# Substitutions in a minibinder against a Spirochaetia PIN domain nuclease

The target is a PIN domain nuclease from Spirochaetia.

Target sequence: MILVDSSVWIDFFKGKENTIPLIELIENNTICINDLILAELLPSVVHKREKELVELLNSITKLDLVVNWNQITSMQILNLKNGINKVGIPDLIIAQNAIEHGVELFSIDNHFFLMEKIHGYKMYNTKN

Starting binder sequence: SEEQEAENRAEEEAELEGLSPEERVEQIREDMRAIRLIRSKQAKLLAAGTLSNLADRLFRVGYRILKKRLKRLKESLEEEGVEYEPQ

Backbone model:
């Protein structure tokens, strides 16, 4: 299973080339989402009255999202110690969720690539 | 509703107003390429008998969104008298 964050979904709906591997993952039924990512996506989708897209996003396999706040704090301290700055709490929660479930993370946000080097998750490699 | 459709159209037009003619041409090229990729992938999966219901619905939603934007982008350039070469 691959956890797909908001950045990839937004690019997919805009028709950007970075979404090509997303198409393959969707067909193989290997994608998952969490409630934080849904909360980032659904407001604008609902506002634009894309009802079928709301239904489809809510139908994707959903990972349980349990936040360990002590770990979030430790992750951010380690980021700062390693020169990784301005990572938002939502991105820390997404990274923690990927670690907890042992899934790869699919994102185009550079912070996740930087954090991969020092935290216990892996980015999905689009060359496969 | 007609009120919601008018709001959606106004938001789309505001987005386009922020793009130069050159940026709109590039967006047209990207949208056309994305449409071709979606249709090609969907056709391959259908021929192989492996197109899932979820994938098919997502492809159709994506196609509809891109076609609508492409139409508006082309219309805006025609209104301004801008010519371009498709890719």
């Amino acid at each position: 299973m691959i956890l797909v964050d908001s950045s990839v979904w937004i690019d997919f709906f805009k028709g950007k080339e970075n979404t090509i591997p997303l198409i393959e993952l969707i067909e193989n039924n290997t994608i998952c989402i969490n409630d934080l990512i849904l909360a980032e996506l659904l407001p604008s989708v609902v506002h634009k009255r894309e009802k079928e897209l709301v239904e489809l996003l809510n139908s994707i396999t959903k990972l349980d999202l349990v936040v360990n706040w002590n770990q979030i704090t430790s992750m951010q301290i380690l980021n700062l110690k390693n020169g990784i700055n301005k990572v938002g709490i939502p991105d820390l929660i997404i990274a923690q969720n990927a670690i907890e479930h042992g899934v790869e993370l699919f994102s185009i946000d550079n912070h996740f690539f930087l954090m991969e080097k020092i935290h216990g998750y892996k980015m999905y490699n689009t060359k496969n | 509703s007609e009120e919601q459709e008018a709001e959606n159209r106004a938001e789309e037009e505001a987005e386009l107003e922020g793009l130069s003619p050159e940026e709109r041409v590039e967006q047209i090229r990207e949208d056309m390429r994305a449409i071709r990729l979606i249709r090609s992938k969907q056709a391959k999966l259908l021929a192989a008998g492996t197109l899932s219901n979820l994938a098919d619905r997502l492809f159709r939603v994506g196609y509809r969104i891109l076609k609508k934007r492409l139409k508006r982008l082309k219309e805006s350039l025609e209104e301004e008298g801008v010519e371009y070469e498709p890719q």

All structures and binding effects described here are computed, and none is measured.

## Leu54→Glu

Leu54→Glu, in binder helix 3, reduces predicted binding relative to the starting sequence, which remains the working design. The leucine rests against target Leu56, whereas the variant cannot be placed reliably on the target. A charged group probably suits this nonpolar contact poorly.

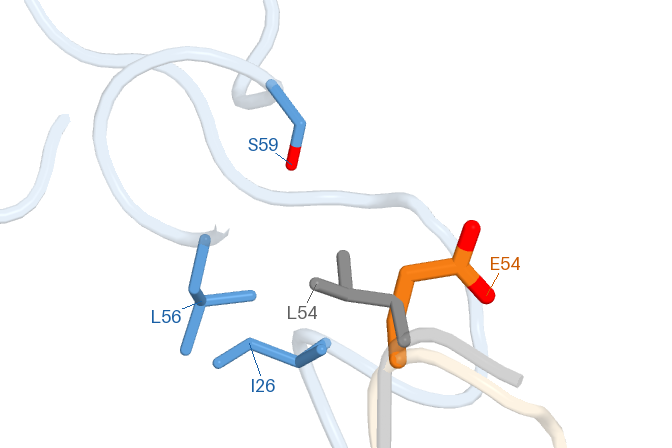
Leu54→Glu is shown with the old side chain in gray, the new one in orange, and target Ile26, Leu56 and Ser59 in blue. Dashes in these pictures mark polar contacts in a single prediction; the discussion ignores those that don't recur across predictions.

## Arg33→Lys

With Arg33→Lys in helix 2, predicted binding is unchanged, and the substitution is not kept. Both residues are positively charged, and neither engages the target consistently in this design.

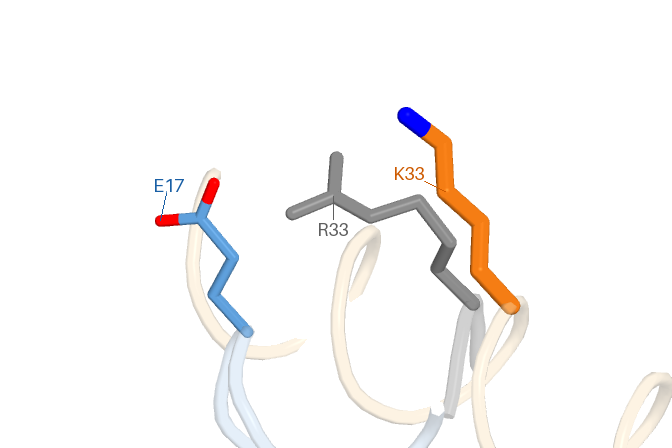
Arg33→Lys is shown with target Glu17.

## Leu54→Ile

Leu54→Ile leaves predicted binding about the same and is not adopted. The variant's placement is uncertain, so the contact with target Leu56 cannot be confirmed. Still, isoleucine is tolerated where glutamate is not, suggesting that nonpolar character matters more here than exact shape.

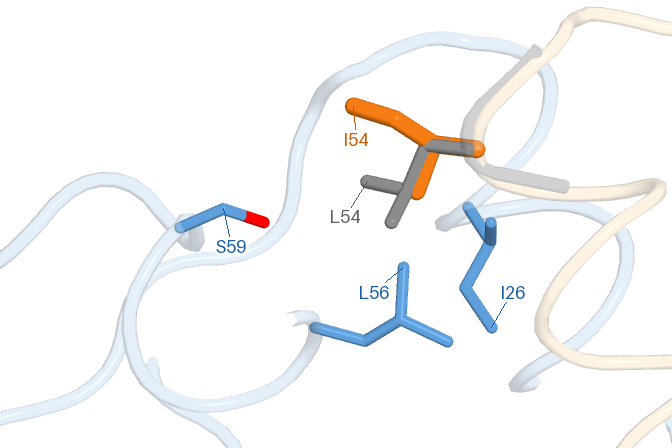
Leu54→Ile appears with target Ile26, Leu56 and Ser59.

## Arg60→Val

Arg60→Val, in helix 3, has no appreciable effect on predicted binding, and the working design stands. The arginine has no persistent target partner, which may make it dispensable. The valine design yields no dependable model of the complex.

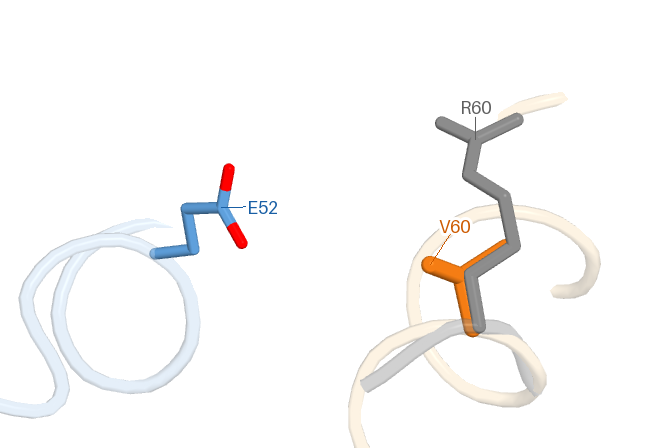
Arg60→Val is drawn with target Glu52.

## Glu30→Asp

Predicted binding is unchanged by Glu30→Asp in helix 2, so glutamate stays. It forms a salt bridge with target Lys16, while the shorter aspartate only grazes target Gly15. The bridge thus appears to contribute little.

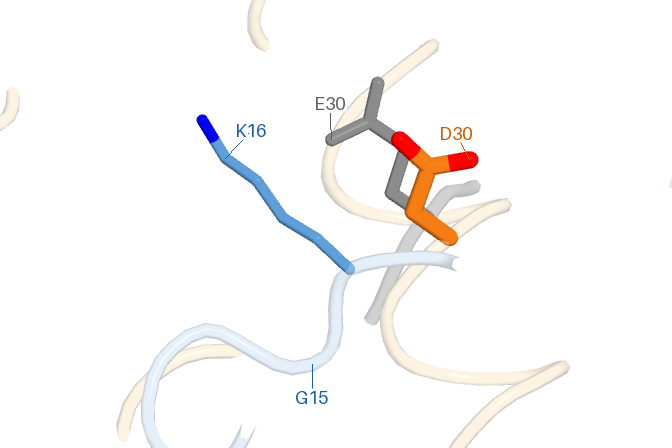
Glu30→Asp is shown with target Gly15 and Lys16.

## Ile65→Thr

The Ile65→Thr design is expected to be a weaker binder and is set aside. From helix 3, the isoleucine lightly brushes target Phe13 and Glu50. A smaller, more polar threonine may cover the aromatic ring less well, but the old contacts are slight and the new placement is unreliable, so this explanation is tentative.

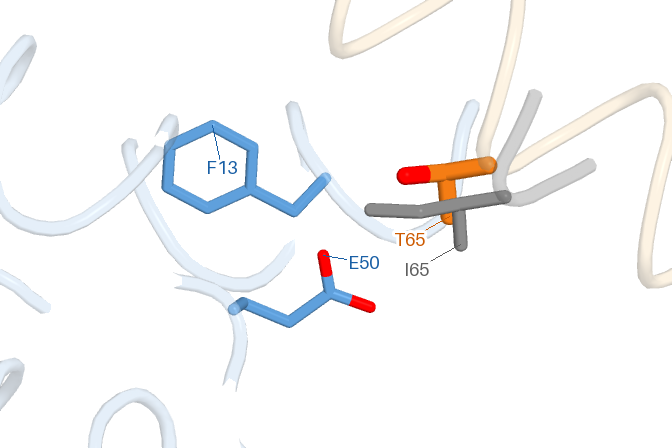
Ile65→Thr appears with target Phe13 and Glu50.

## Leu45→Lys

Leu45→Lys, in helix 2, leaves the modelled interaction about as strong as before and is not retained. The leucine lies against target Glu27. Lysine could in principle pair with that acid, but the model is too uncertain to show whether it does.

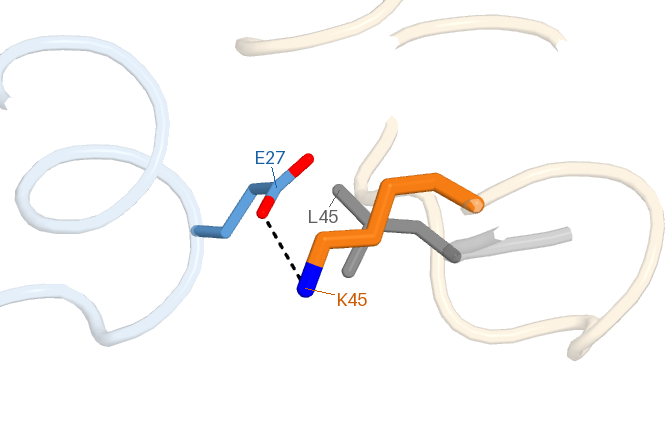
Leu45→Lys is drawn with target Glu27.

## Ser52→Ala + Leu58→His + Phe59→His

With Ser52→Ala + Leu58→His + Phe59→His, predicted binding is weaker, and all three are dropped. In the working design, loop residue Ser52 makes a backbone hydrogen bond to target Glu27. In binder helix 3, Leu58 meets target Ile26 and Leu56, and Phe59 meets target Ile23. Two polar histidines plausibly match this hydrophobic patch poorly, although the variant's contacts are unresolved and no substitution is tested alone.

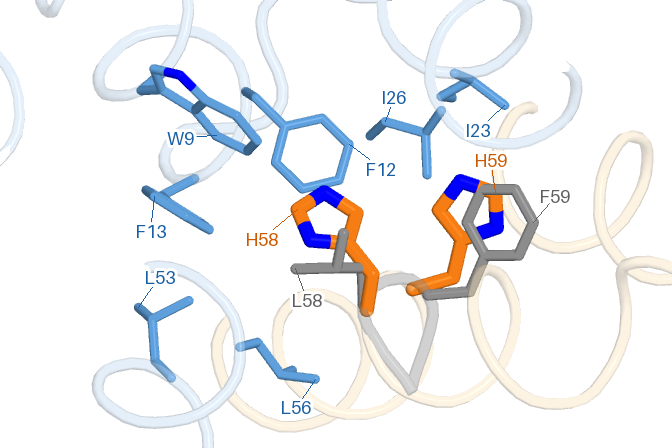
Leu58→His + Phe59→His is laid onto the earlier design's pose, with target residues including Phe12, Ile23, Ile26 and Leu56.

## Asp31→Thr

Asp31→Thr, in helix 2, makes predicted binding much stronger and gives the new working design. Aspartate only skims target Lys14, and threonine lightly touches both target Lys14 and Gly15. Elsewhere, binder Glu7 gains a hydrogen bond to target His47, binder Glu15 gains a salt bridge with target Lys14, and binder Glu30 settles against target Lys16.

The local contacts alone hardly explain so large an effect. Removing a charge that lacks a firm partner may let the helix sit better against the target loop around Gly15.

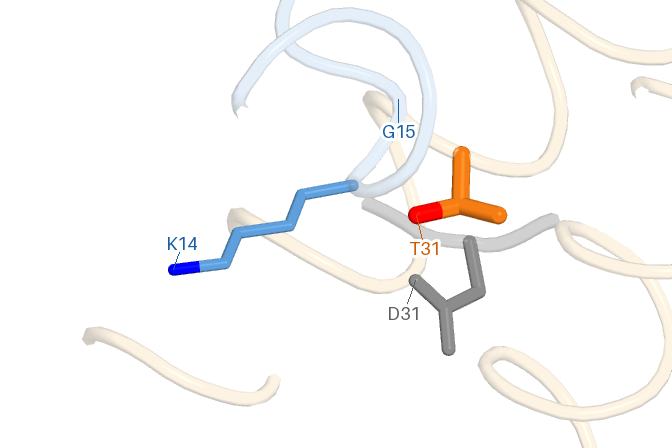
Asp31→Thr is shown with target Lys14 and Gly15.

## Lys41→Tyr

The modelled interaction gets weaker with Lys41→Tyr in helix 2, so lysine is retained. In the current working design, it lies along target Ile23 and Glu27 and forms a salt bridge with the latter. Tyrosine instead leans on target Glu24. This acidic edge probably favors a flexible chain with a positive tip over a neutral ring.

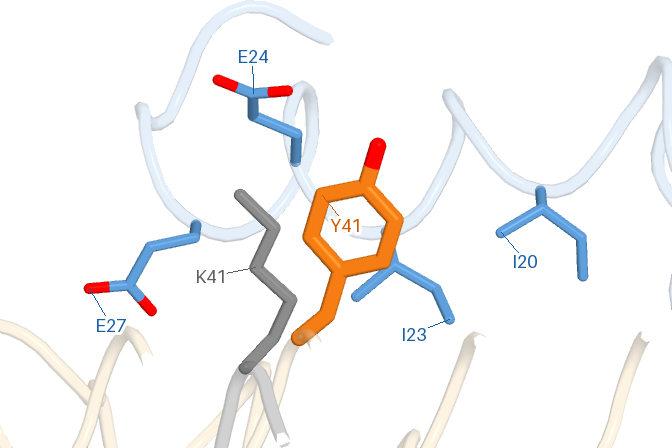
Lys41→Tyr appears with target Ile20, Ile23, Glu24 and Glu27.

## Glu30→Arg + Met32→Ile + Ile38→Lys

Glu30→Arg + Met32→Ile + Ile38→Lys, all in helix 2, greatly reduces predicted binding and is discarded. Binder Glu30 contacts target Lys16 and Glu17, despite sharing the latter's charge, whereas arginine finds no lasting partner. Neither residue at binder position 32 engages the target. Binder Ile38 fits against target Phe12 and Ile23, and lysine trades this packing for a hydrogen bond to the Phe12 backbone.

Binder Ser52, Leu54 and Ala55 gain contacts around target Ile26 and Glu27, while binder Glu7 and Asn8 lose theirs with target His47 and Lys48. Placing a charge in the hydrophobic patch is a plausible cause, but the three effects cannot be separated.

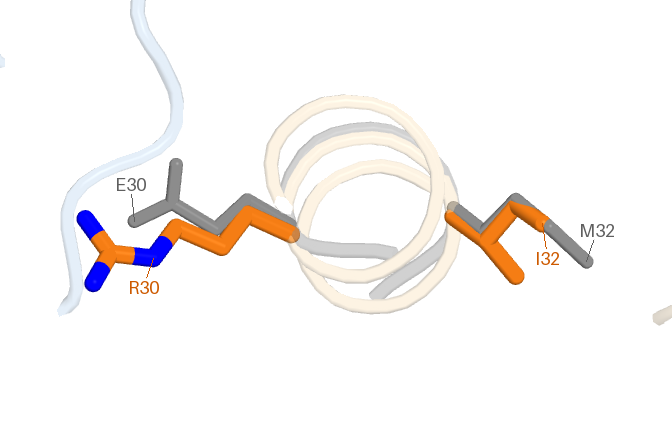
Glu30→Arg + Met32→Ile is shown with the old binder laid onto the new pose and no target residue near enough to draw.

## Ala34→Leu

With Ala34→Leu in helix 2, predicted binding is greatly improved, and the substitution joins Thr31 in the working design. Alanine reaches only target Gly15, while leucine spans target Phe12, Gly15, Lys16, Glu17 and Ile20. Binder Thr31 also closes onto target Gly15, forming a hydrogen bond between the two backbones.

The larger nonpolar side chain likely fills space that alanine leaves empty. This apparently outweighs the approach of binder Glu26 to the like-charged target Glu17, and the loss of contacts from binder Glu7 to target His47 and from binder Leu66 to target Lys14.

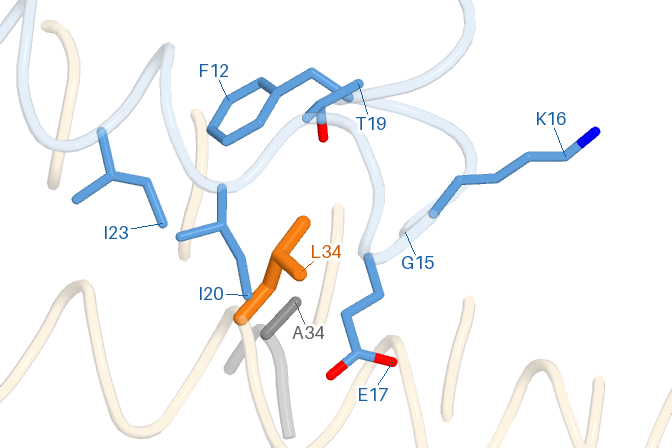
Ala34→Leu is drawn with target Phe12, Gly15, Lys16, Glu17, Thr19, Ile20 and Ile23.

## Leu46→Ala

Leu46→Ala, in helix 2, leaves predicted binding unchanged and is not carried forward. Neither side chain maintains contact with the target, consistent with a position outside the interface.

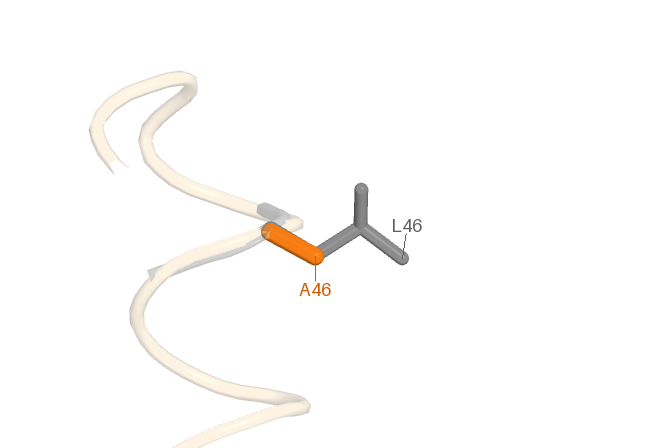
Leu46→Ala is shown with no target residue near enough to draw.

## Pro21→Ile

The Pro21→Ile design is expected to bind about as well as the working design, which is kept. Neither residue engages the target from this helix 2 position. Binder Glu30 loses its hydrogen bond to the backbone of target Glu17 at no evident cost.

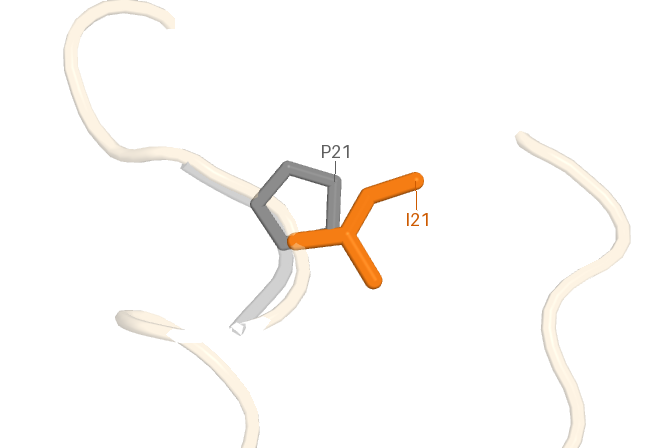
Pro21→Ile appears with no target residue in drawing range.

## Leu16→Phe

Predicted binding stays about level with Leu16→Phe in helix 1, and leucine remains. Neither side chain has a stable target contact. Binder Glu7 regains its hydrogen bond to target His47, and binder Leu34 exchanges target Glu17 for Ile23. Meanwhile, binder Glu15 loses its bridge to target Lys14, and binder Glu30 its hydrogen bond to target Glu17. These shifts may offset one another.

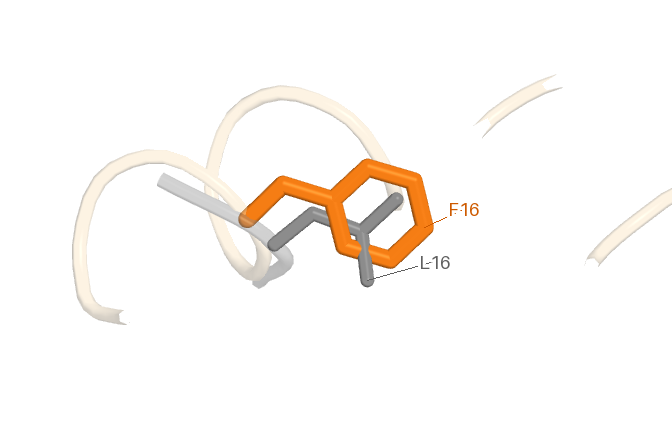
Leu16→Phe is shown with no target residue close enough to include.

## Glu13→Leu + Arg33→Lys + Gly62→Ala

Glu13→Leu + Arg33→Lys + Gly62→Ala makes the modelled interaction stronger, and all three enter the working design. Binder position 13, in helix 1, has no regular target partner before or after. Binder Arg33 by now forms a salt bridge with target Glu17 and touches target Ile20, and lysine preserves both interactions. In helix 3, Gly62 scarcely reaches target Phe12 and Phe13, whereas alanine sits against Phe12. Binder Leu34 gains target Ile23 while releasing Lys16 and Glu17, and binder Phe59 leaves target Glu27.

Alanine's added methyl group and greater helix propensity offer one explanation, but its contribution is not isolated. The earlier neutral result for Arg33→Lys comes from a different background.

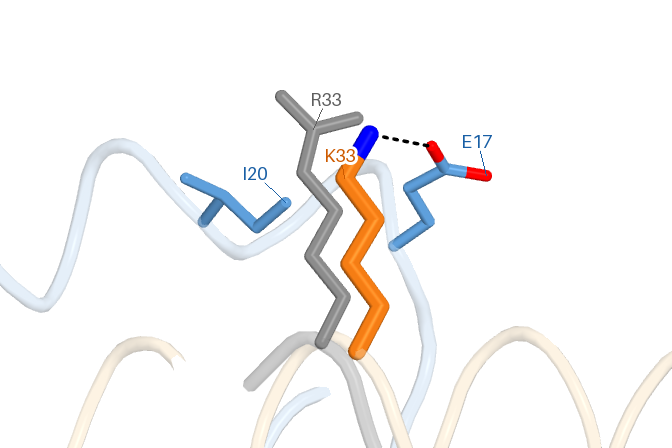
Arg33→Lys is drawn with target Glu17 and Ile20.

## Ala55→Trp + Phe59→Met + Arg69→Gln

Predicted binding is reduced by Ala55→Trp + Phe59→Met + Arg69→Gln in helix 3, and the working design is unaltered. Alanine touches target Ile26, while tryptophan also covers target Ile23 and Glu27 and hydrogen-bonds to the Ile23 backbone. Methionine keeps phenylalanine's contact with target Ile23 but swaps Ile26 for Phe12. Glutamine preserves arginine's packing and hydrogen bond with target Lys14.

Binder Gln27 gains hydrogen bonds to target Lys14 and Lys16, and binder Arg57 gains packing with target Glu52, but binder Ile38 separates from target Phe12. The added contacts do not explain the decline, which may reflect a disturbed hydrophobic fit.

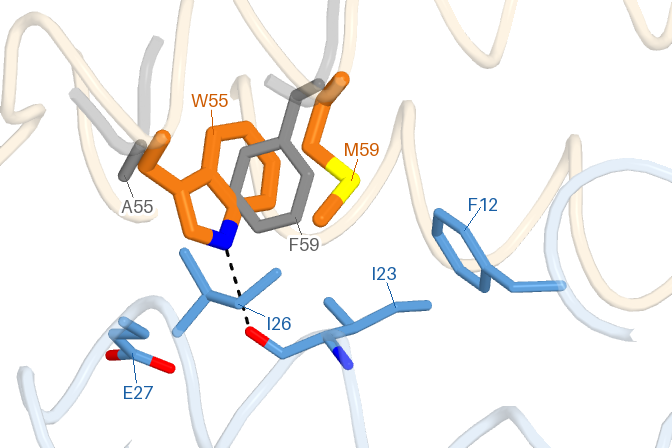
Ala55→Trp + Phe59→Met appears with target Phe12, Ile23, Ile26 and Glu27.

## Gln4→Glu + Glu7→Ile + Leu34→Phe

The design with Gln4→Glu + Glu7→Ile + Leu34→Phe is expected to be a weaker binder and is not adopted. In helix 1, Glu4 still lies against target Arg49 but lacks glutamine's hydrogen bonds to that residue and the target His47 backbone. Binder Ile7 loses glutamate's faint contact with target His47. Binder Phe34 keeps leucine's partners and adds target Lys16 and Thr19.

Binder Ala62, Leu66 and Lys68 gain contacts, while binder Asn8 and Gln27 lose packing. The missing hydrogen bonds or an oversized ring could be responsible, and this design does not distinguish them.

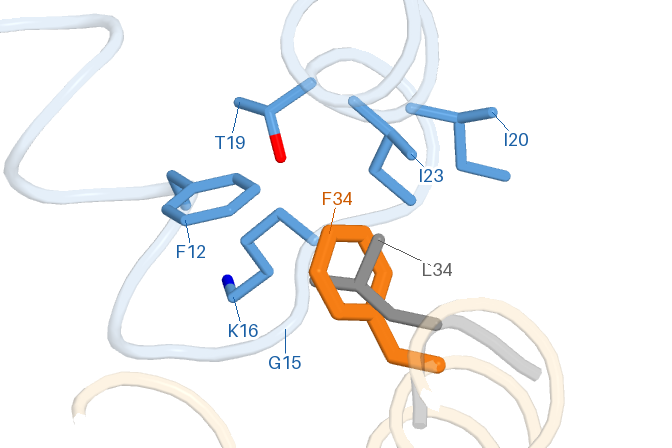
Leu34→Phe is shown with target Phe12, Gly15, Lys16, Thr19, Ile20 and Ile23.

## Glu13→Leu + Asp31→Thr + Arg33→Lys + Ala34→Leu + Gly62→Ala

The best design overall carries these five retained substitutions. Its predicted binding is much stronger than that of the starting design, and its interface is modelled with confidence.

Final binder sequence: SEEQEAENRAEELAELEGLSPEERVEQIRETMKLIRLIRSKQAKLLAAGTLSNLADRLFRVAYRILKKRLKRLKESLEEEGVEYEPQ

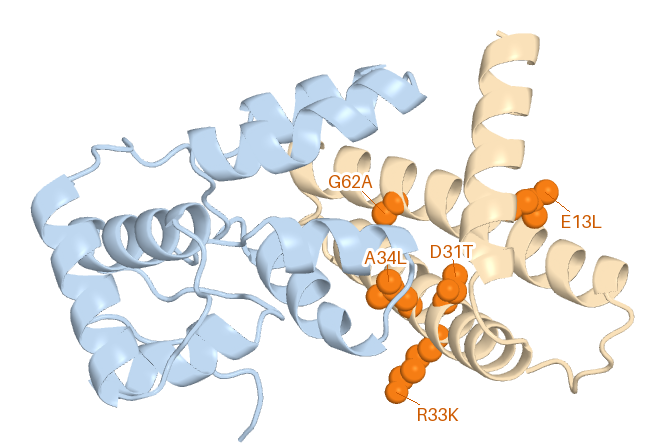
The final complex shows the target in pale blue, the binder in pale orange, and the side chains that differ from the start as orange spheres.

## What the predictions favor

The predictions favor a nonpolar binder face over target Phe12, Phe13, Ile20, Ile23, Ile26 and Leu56. The binder supplies it through Leu34, Leu37 and Ile38 in helix 2, and Leu58, Phe59, Val61, Ala62 and Ile65 in helix 3. The clearest individual gains come from neutral threonine at binder position 31 and leucine at 34, both beside target Gly15.

Complementary charges surround this face in the model. Binder Lys41 pairs with target Glu27, binder Arg29 and Lys33 with target Glu17, binder Arg57 with target Glu52 and Glu55, and binder Arg64 with target Glu50. Polar binder residues Gln4, Asn8 and Glu11 add hydrogen bonds to the target segment from His47 to Arg49.

The predictions disfavor glutamate at binder position 54, threonine at 65 and tyrosine at 41. Combined substitutions also argue, less firmly, against polar side chains at 38, 58 and 59 and large aromatic rings at 34 and 55. Additional contacts alone do not ensure stronger predicted binding.